The target was DNA distortion polypeptide 3, a modulator of plasmid transfer from Enterobacterales.

Target sequence: MKYLVKEFINEKYTKAVNILKDNLKEHYHVFYCVRLSEILFPASEYGTEQFFSDFEKINSISLPVLVFDLKEGVPVIVISLDDVSYCDVLDEMDIDFMKCDSLAELLTSDKLDALFKD

Starting minibinder sequence: SEERERRIERLAEENPEILSELMEIHEELGERIEEAFREVARRLFGPEYLSSPVDHLPFYEQAVLLLAVLSEEERREFLREFRKAAKEIERQ

The predicted pose of the binder on its target:
Amino acid sequence: MKYLVKEFINEKYTKAVNILKDNLKEHYHVFYCVRLSEILFPASEYGTEQFFSDFEKINSISLPVLVFDLKEGVPVIVISLDDVSYCDVLDEMDIDFMKCDSLAELLTSDKLDALFKD
Amino acid sequence: SEERERRIERLAEENPEILSELMEIHEELGERIEEAFREVARRLFGPEYLSSPVDHLPFYEQAVLLLAVLSEEERREFLREFRKAAKEIERQ
Repeated sequence: MKYLVKEFINEKYTKAVNILKDNLKEHYHVFYCVRLSEILFPASEYGTEQFFSDFEKINSISLPVLVFDLKEGVPVIVISLDDVSYCDVLDEMDIDFMKCDSLAELLTSDKLDALFKD
Repeated sequence: SEERERRIERLAEENPEILSELMEIHEELGERIEEAFREVARRLFGPEYLSSPVDHLPFYEQAVLLLAVLSEEERREFLREFRKAAKEIERQ
């Protein structure tokens, strides 16, 4: 047997994903564990030191929970249950960010109200 | 929020029997059971279920939200431990 299945997602994040999936409007989709380089690309000139530095930065960041708008084709908000170090990049790209201290906060946060079903 | 209040009311309909029992115990025992409610949740499931700012909401809302994030098995376990805590407080 060449490979083993690793524990990809813990129970806490599984619950978070399911809570969001059950409450978000139909055209929003929840992705788990997406690298920032999957949704962003450096704007700097290819082949420059700046380009490689920018790419290395975004390629080293794995987003825990990403809410994506399938209708508009854009990222909307990143949700983390843990502290993160990449808020500056998200702010620069107008991607919202939410740190949840508890799972119940997903259901009470004003940041998600506009995204939730009636 | 009005949207939050509507969401709370919708969620309250999902587990009405358990919610009713929690509210009856709260009506009888008052403020001391509120601390026990949060302590039982934290002991069983960890701090990730109820923390600031959720722990500052009215007890009714905290109860609805906790039940909404727990599985059926977790709700049964919580109720069992919460009843124990209620009996302990009554004994005092």

Every structure and binding outcome described here came from computer prediction, and none was measured.

## Design 1

We began with two binder mutations, L to Q at position 65 and S to A at 71. The design scored far below the parent sequence, here the starting binder. L65 had rested against the target's L107 and T108, while S71 only grazed target K15. No reliable complex emerged, perhaps because polar glutamine suited that partly greasy patch poorly.

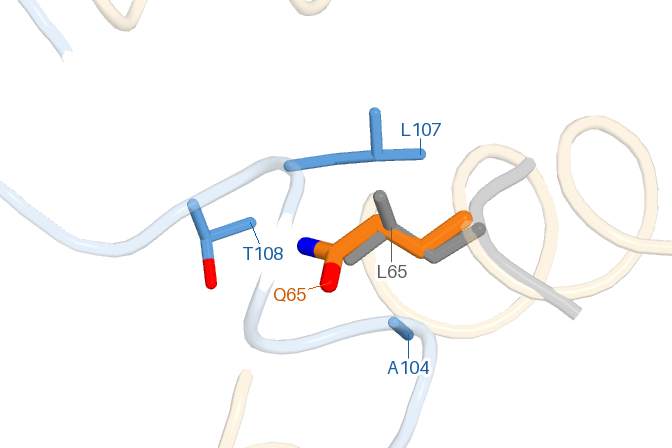
L to Q at binder position 65 near target A104, L107 and T108, with the old side chain gray, the new one orange and target residues blue. These views use one predicted model apiece and draw its polar contacts as dashes; the discussion ignores those that don't recur across predictions.

## Design 2

Changing L to H at position 50 and E to Y at 74 put the binder far below the parent sequence. Loop residue L50 had hardly met the target, but E74 had formed a salt bridge with target K15, despite lying near negative E11. Tyrosine could not supply that charge, a possible reason the binder's placement became uncertain.

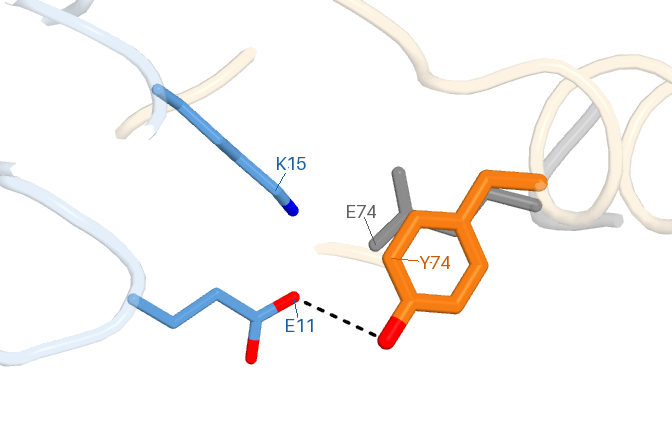
E to Y at position 74, beside target E11 and K15.

## Design 3

With V to L at position 54 and R to E at 76, the design scored level with the parent sequence. In its loop, V54 had touched target A104 and E105; the longer leucine kept A104 and traded E105 for T108, apparently an even exchange. Position 76 made no lasting contact with either charge. Neither mutation was kept.

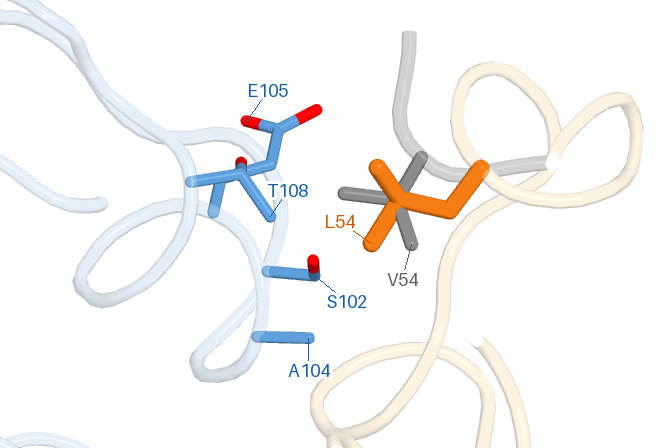
V to L at position 54, among target S102, A104, E105 and T108.

## Design 4

E to D at position 3, in the first helix, scored about the same as the parent sequence. Both side chains lay against target D113, so shortening the acid still left two negative charges together. We stayed with glutamate.

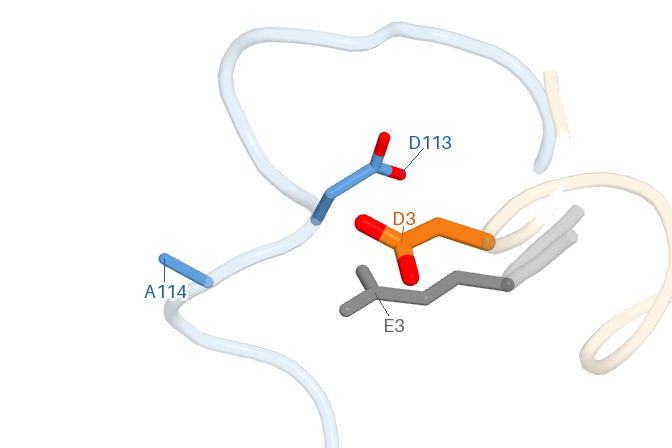
E to D at position 3, with target D113 and A114.

## Design 5

A single mutation, R to Y at position 7, scored far below the parent sequence. From the first helix, R7 had made a salt bridge with target D113, hydrogen-bonded to the backbone of L107, and leaned on L107 and F116. The tyrosine variant could not be placed with confidence. Arginine's long stem and positive tip probably did jobs that a neutral ring could not combine.

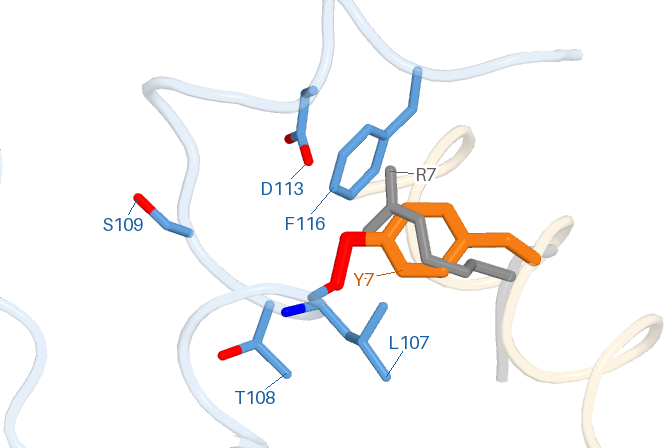
R to Y at position 7, facing target L107, T108, S109, D113 and F116.

## Design 6

Next came R to Q at position 4 and E to Q at 74, which together scored below the parent sequence. R4 had lain against target T108, and E74 had paired with target K15. Glutamine removed both charges, and either loss might explain the poorly defined complex.

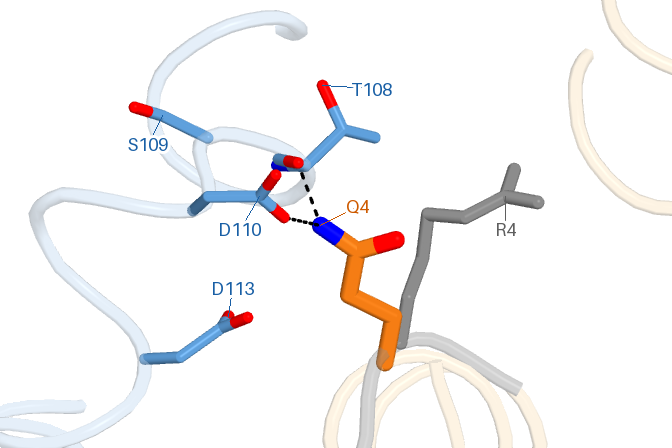
R to Q at position 4, near target T108, S109, D110 and D113.

## Design 7

Mutating L to N at position 50 and V to A at 69 left the design far below the parent sequence. L50 was peripheral, whereas V69, on the fourth helix, had nestled against target I19 and L103 and hydrogen-bonded to K15 through its backbone. Alanine may have underfilled that hydrophobic site, though no dependable structure was available to check.

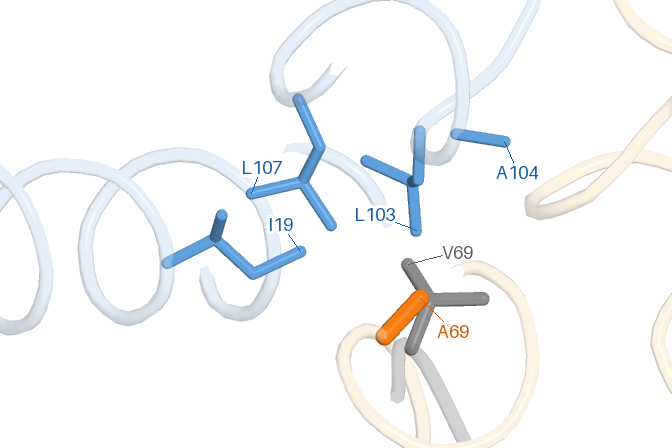
V to A at position 69, against target I19, L103, A104 and L107.

## Design 8

S to T at position 51 scored below the parent sequence. This loop serine had hydrogen-bonded to the backbone of target D101. Threonine kept the hydroxyl, yet the binder's position became doubtful. Its extra methyl may have crowded the loop, but the contacts did not settle the cause.

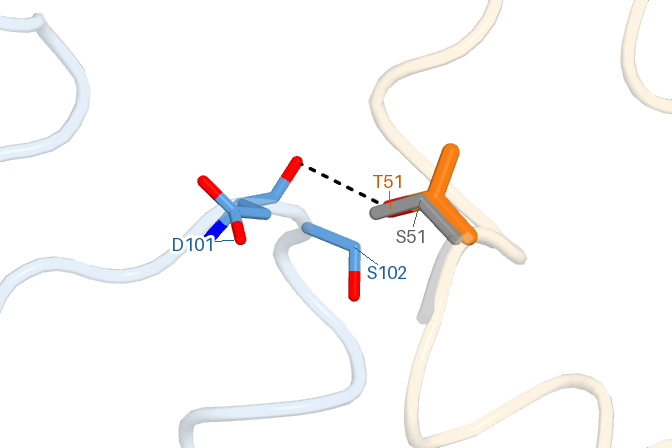
S to T at position 51, beside target D101 and S102.

## Design 9

Pairing L to M at position 11 with E to L at 48 also scored below the parent sequence. L11 had only brushed target L107. Loop residue E48 had formed a salt bridge with target K12 and a backbone hydrogen bond with L103. Leucine could not pair with the lysine, which may have contributed to the lack of a clear binding mode.

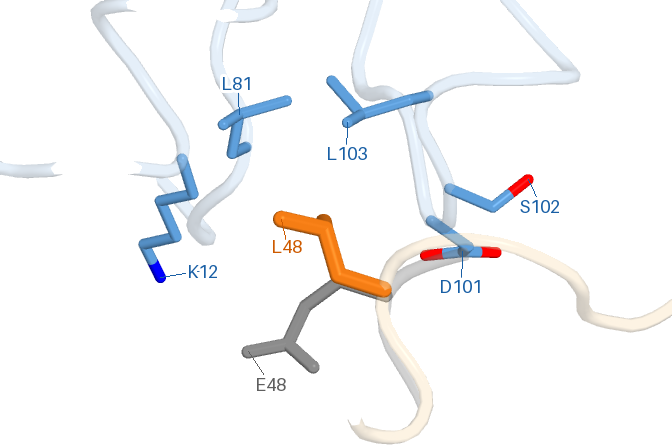
E to L at position 48, near target K12, L81, D101, S102 and L103.

## Design 10

This design combined R to E at position 7, L to E at 65 and L to F at 70. It scored far below the parent sequence, with no trustworthy complex. The mutations put an acid where R7 had paired with target D113, and another where L65 had met target L107. Either was plausibly costly; L70 had only skimmed target K15.

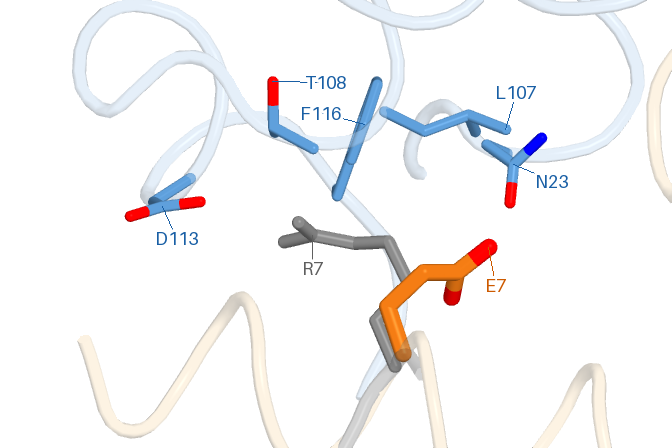
R to E at position 7, laid onto the earlier design's pose, with target N23, L107, T108, D113 and F116.

## Design 11

E to N at position 3 scored above the parent sequence. Where glutamate had pressed against target D113, neutral asparagine only lightly touched D113 and D118. Binder S1 gained a hydrogen bond to D113, and binder L11 settled against target L107. Since aspartate had not helped, relief of charge repulsion was the likely explanation. This became the parent sequence.

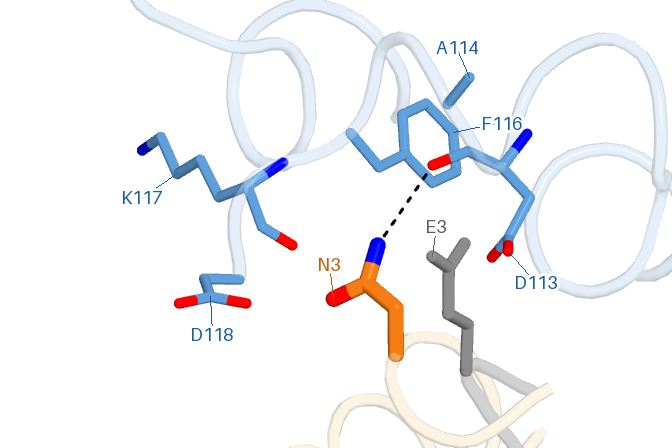
E to N at position 3, near target D113, A114, F116, K117 and D118.

## Design 12

N to A at position 3 then scored on a par with the new parent sequence. Alanine sat against target D113, which suggested that being uncharged mattered more here than having an amide. Asparagine was retained.

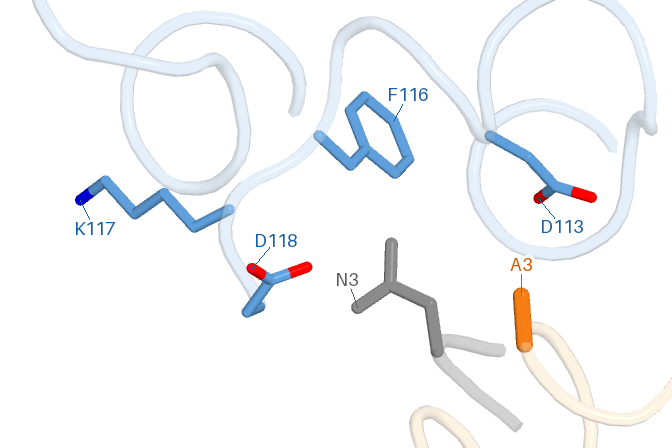
N to A at position 3, with target D113, F116, K117 and D118.

## Design 13

Two neighboring loop mutations, E to I at position 48 and Y to N at 49, scored below the parent sequence. Their backbone hydrogen bonds to target L103 and A104 survived. However, isoleucine touched target K12 without the salt bridge, and asparagine lost the tyrosine's contacts with target K15 and L103. The backbone bonds apparently could not make up for the side chains.

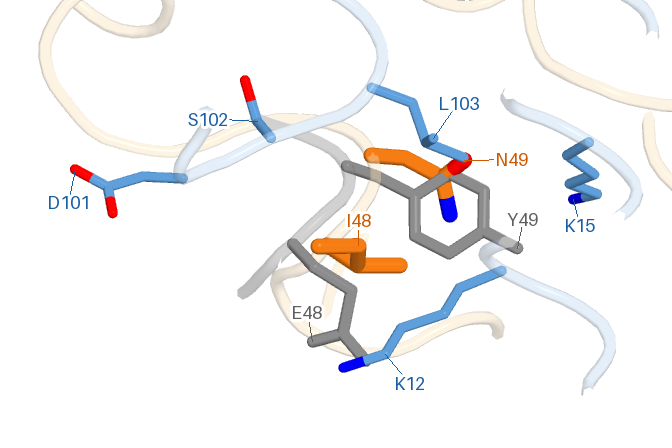
E to I at position 48 and Y to N at 49, with target K12, K15, D101, S102 and L103.

## Design 14

We changed R to L at position 4, L to A at 65 and S to D at 71, and the result scored far below the parent sequence. R4 and L65 had both contacted target T108, with L65 also reaching L107, while S71 lay at the edge by target K15. The complex was too uncertain to show which mutation mattered.

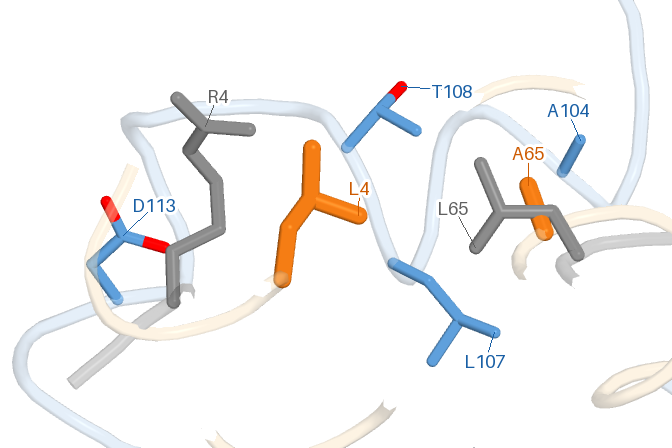
L to A at position 65 and R to L at 4, near target A104, L107, T108 and D113.

## Design 15

N to A at position 3, R to L at 4 and L to A at 65 likewise scored far below the parent sequence, without a convincing placement. Alanine at 3 had been harmless alone, so suspicion fell on the other two mutations, which altered both residues lying against target T108.

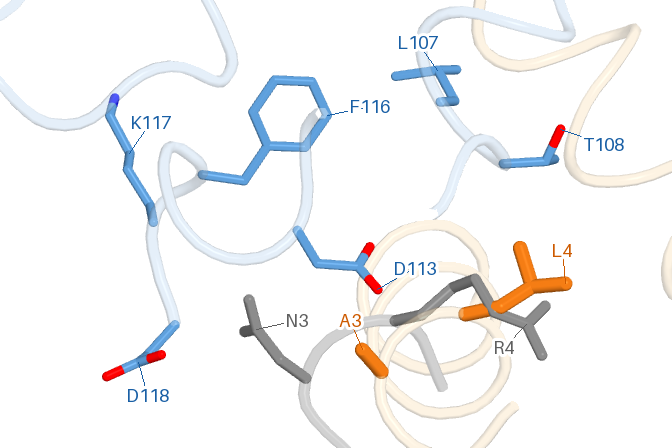
R to L at position 4 and N to A at 3, with target L107, T108, D113, F116, K117 and D118.

## Design 16

With R to K at position 10 and E to L at 74, the binder scored far below the parent sequence. R10 had hydrogen-bonded to target N23, which the shorter lysine might have missed, and leucine forfeited the salt bridge to target K15. No clear complex resulted. All three replacements of E74 had fared poorly, though each came with another mutation.

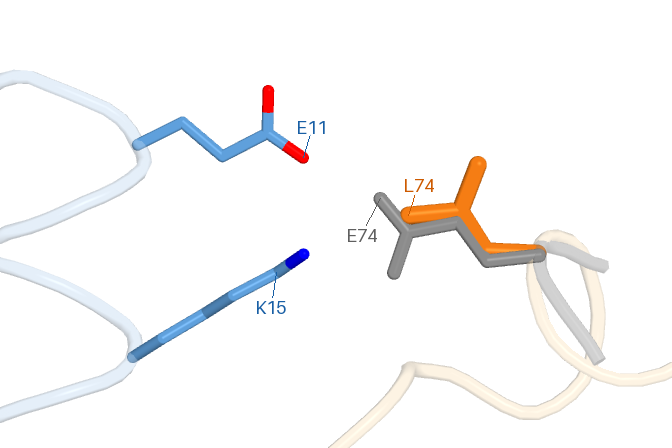
E to L at position 74, beside target E11 and K15.

## Design 17

E to R at position 28, P to S at 53 and S to D at 71 together scored above the parent sequence. Loop residue P53 had only grazed target E105, whereas serine hydrogen-bonded to it. Position 28 made no lasting contact, and D71 still just brushed target K15. Meanwhile, binder S1 lost its bond to target D113, and binder V54 left target A104 and E105. The new hydrogen bond was a plausible contributor, but it was not tested alone. All three mutations entered the parent sequence.

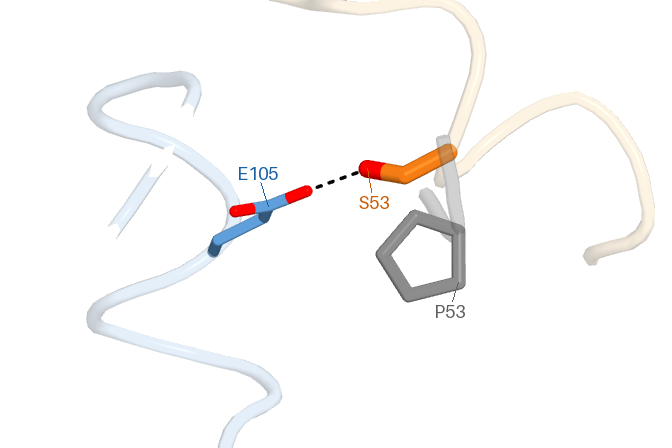
P to S at position 53, facing target E105.

## Design 18

Combining N to A at position 3 with L to A at 65 scored far above the parent sequence, and both were kept. Position 3 stayed against target D113, while A65 touched target A104 instead of L107 and T108. Binder R4 gained a salt bridge to target D110, and binder S1 hydrogen-bonded to D110 and D113. Binder R7 no longer leaned on target L107, nor binder E48 on target K12.

The smaller residue at 65 may have let the first helix settle differently against the acidic patch. Designs 14 and 15 also carried A65, but lacked R4 and so could not have made that salt bridge. They also lacked S53 and R28, so this explanation remained an inference.

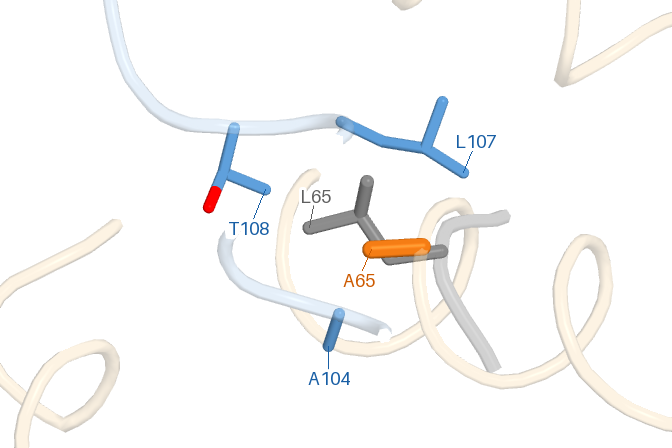
L to A at position 65, near target A104, L107 and T108.

## What the predictions favored

Design 18 was the best overall, scoring far above the starting binder with a confidently predicted interface.

Final sequence: SEARERRIERLAEENPEILSELMEIHERLGERIEEAFREVARRLFGPEYLSSSVDHLPFYEQAVALLAVLDEEERREFLREFRKAAKEIERQ

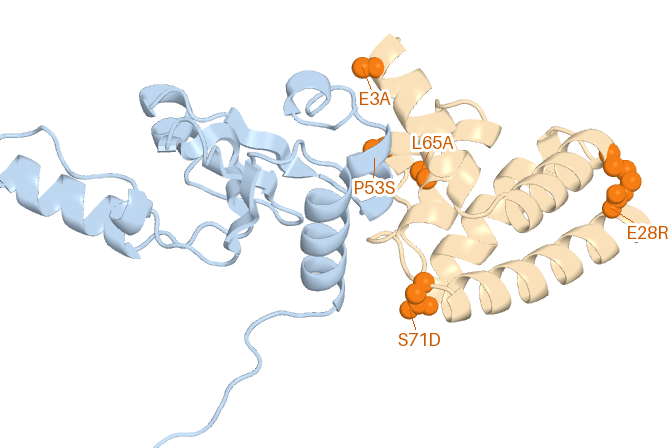
The final complex, with the target pale blue, the binder pale orange and side chains that differ from the start as orange spheres.

Opposite the target's acidic D110, D113 and D118, the predictions favored a positive first helix, with arginines at binder positions 4, 6 and 7 and uncharged alanine or asparagine at 3. Position 6 was never varied, and the clearest evidence was for R7.

Around the target's hydrophobic I19, L103 and L107, they favored keeping binder V69, Y49 and L11, with small alanine at 65 when R4 was present. Polar contacts completed the interface: binder S51 with target S102, S53 with E105, R10 with N23, and E74 with K15. Binder E48 was also retained, though its backbone bond to target L103 was its only final contact. Most of these preferences rested on combined mutations.

The changes to avoid, on these predictions, were an acid facing target D113, threonine at binder position 51, glutamine or glutamate at 65, loss of the charge at 4, 48 or 74, and replacement of R7.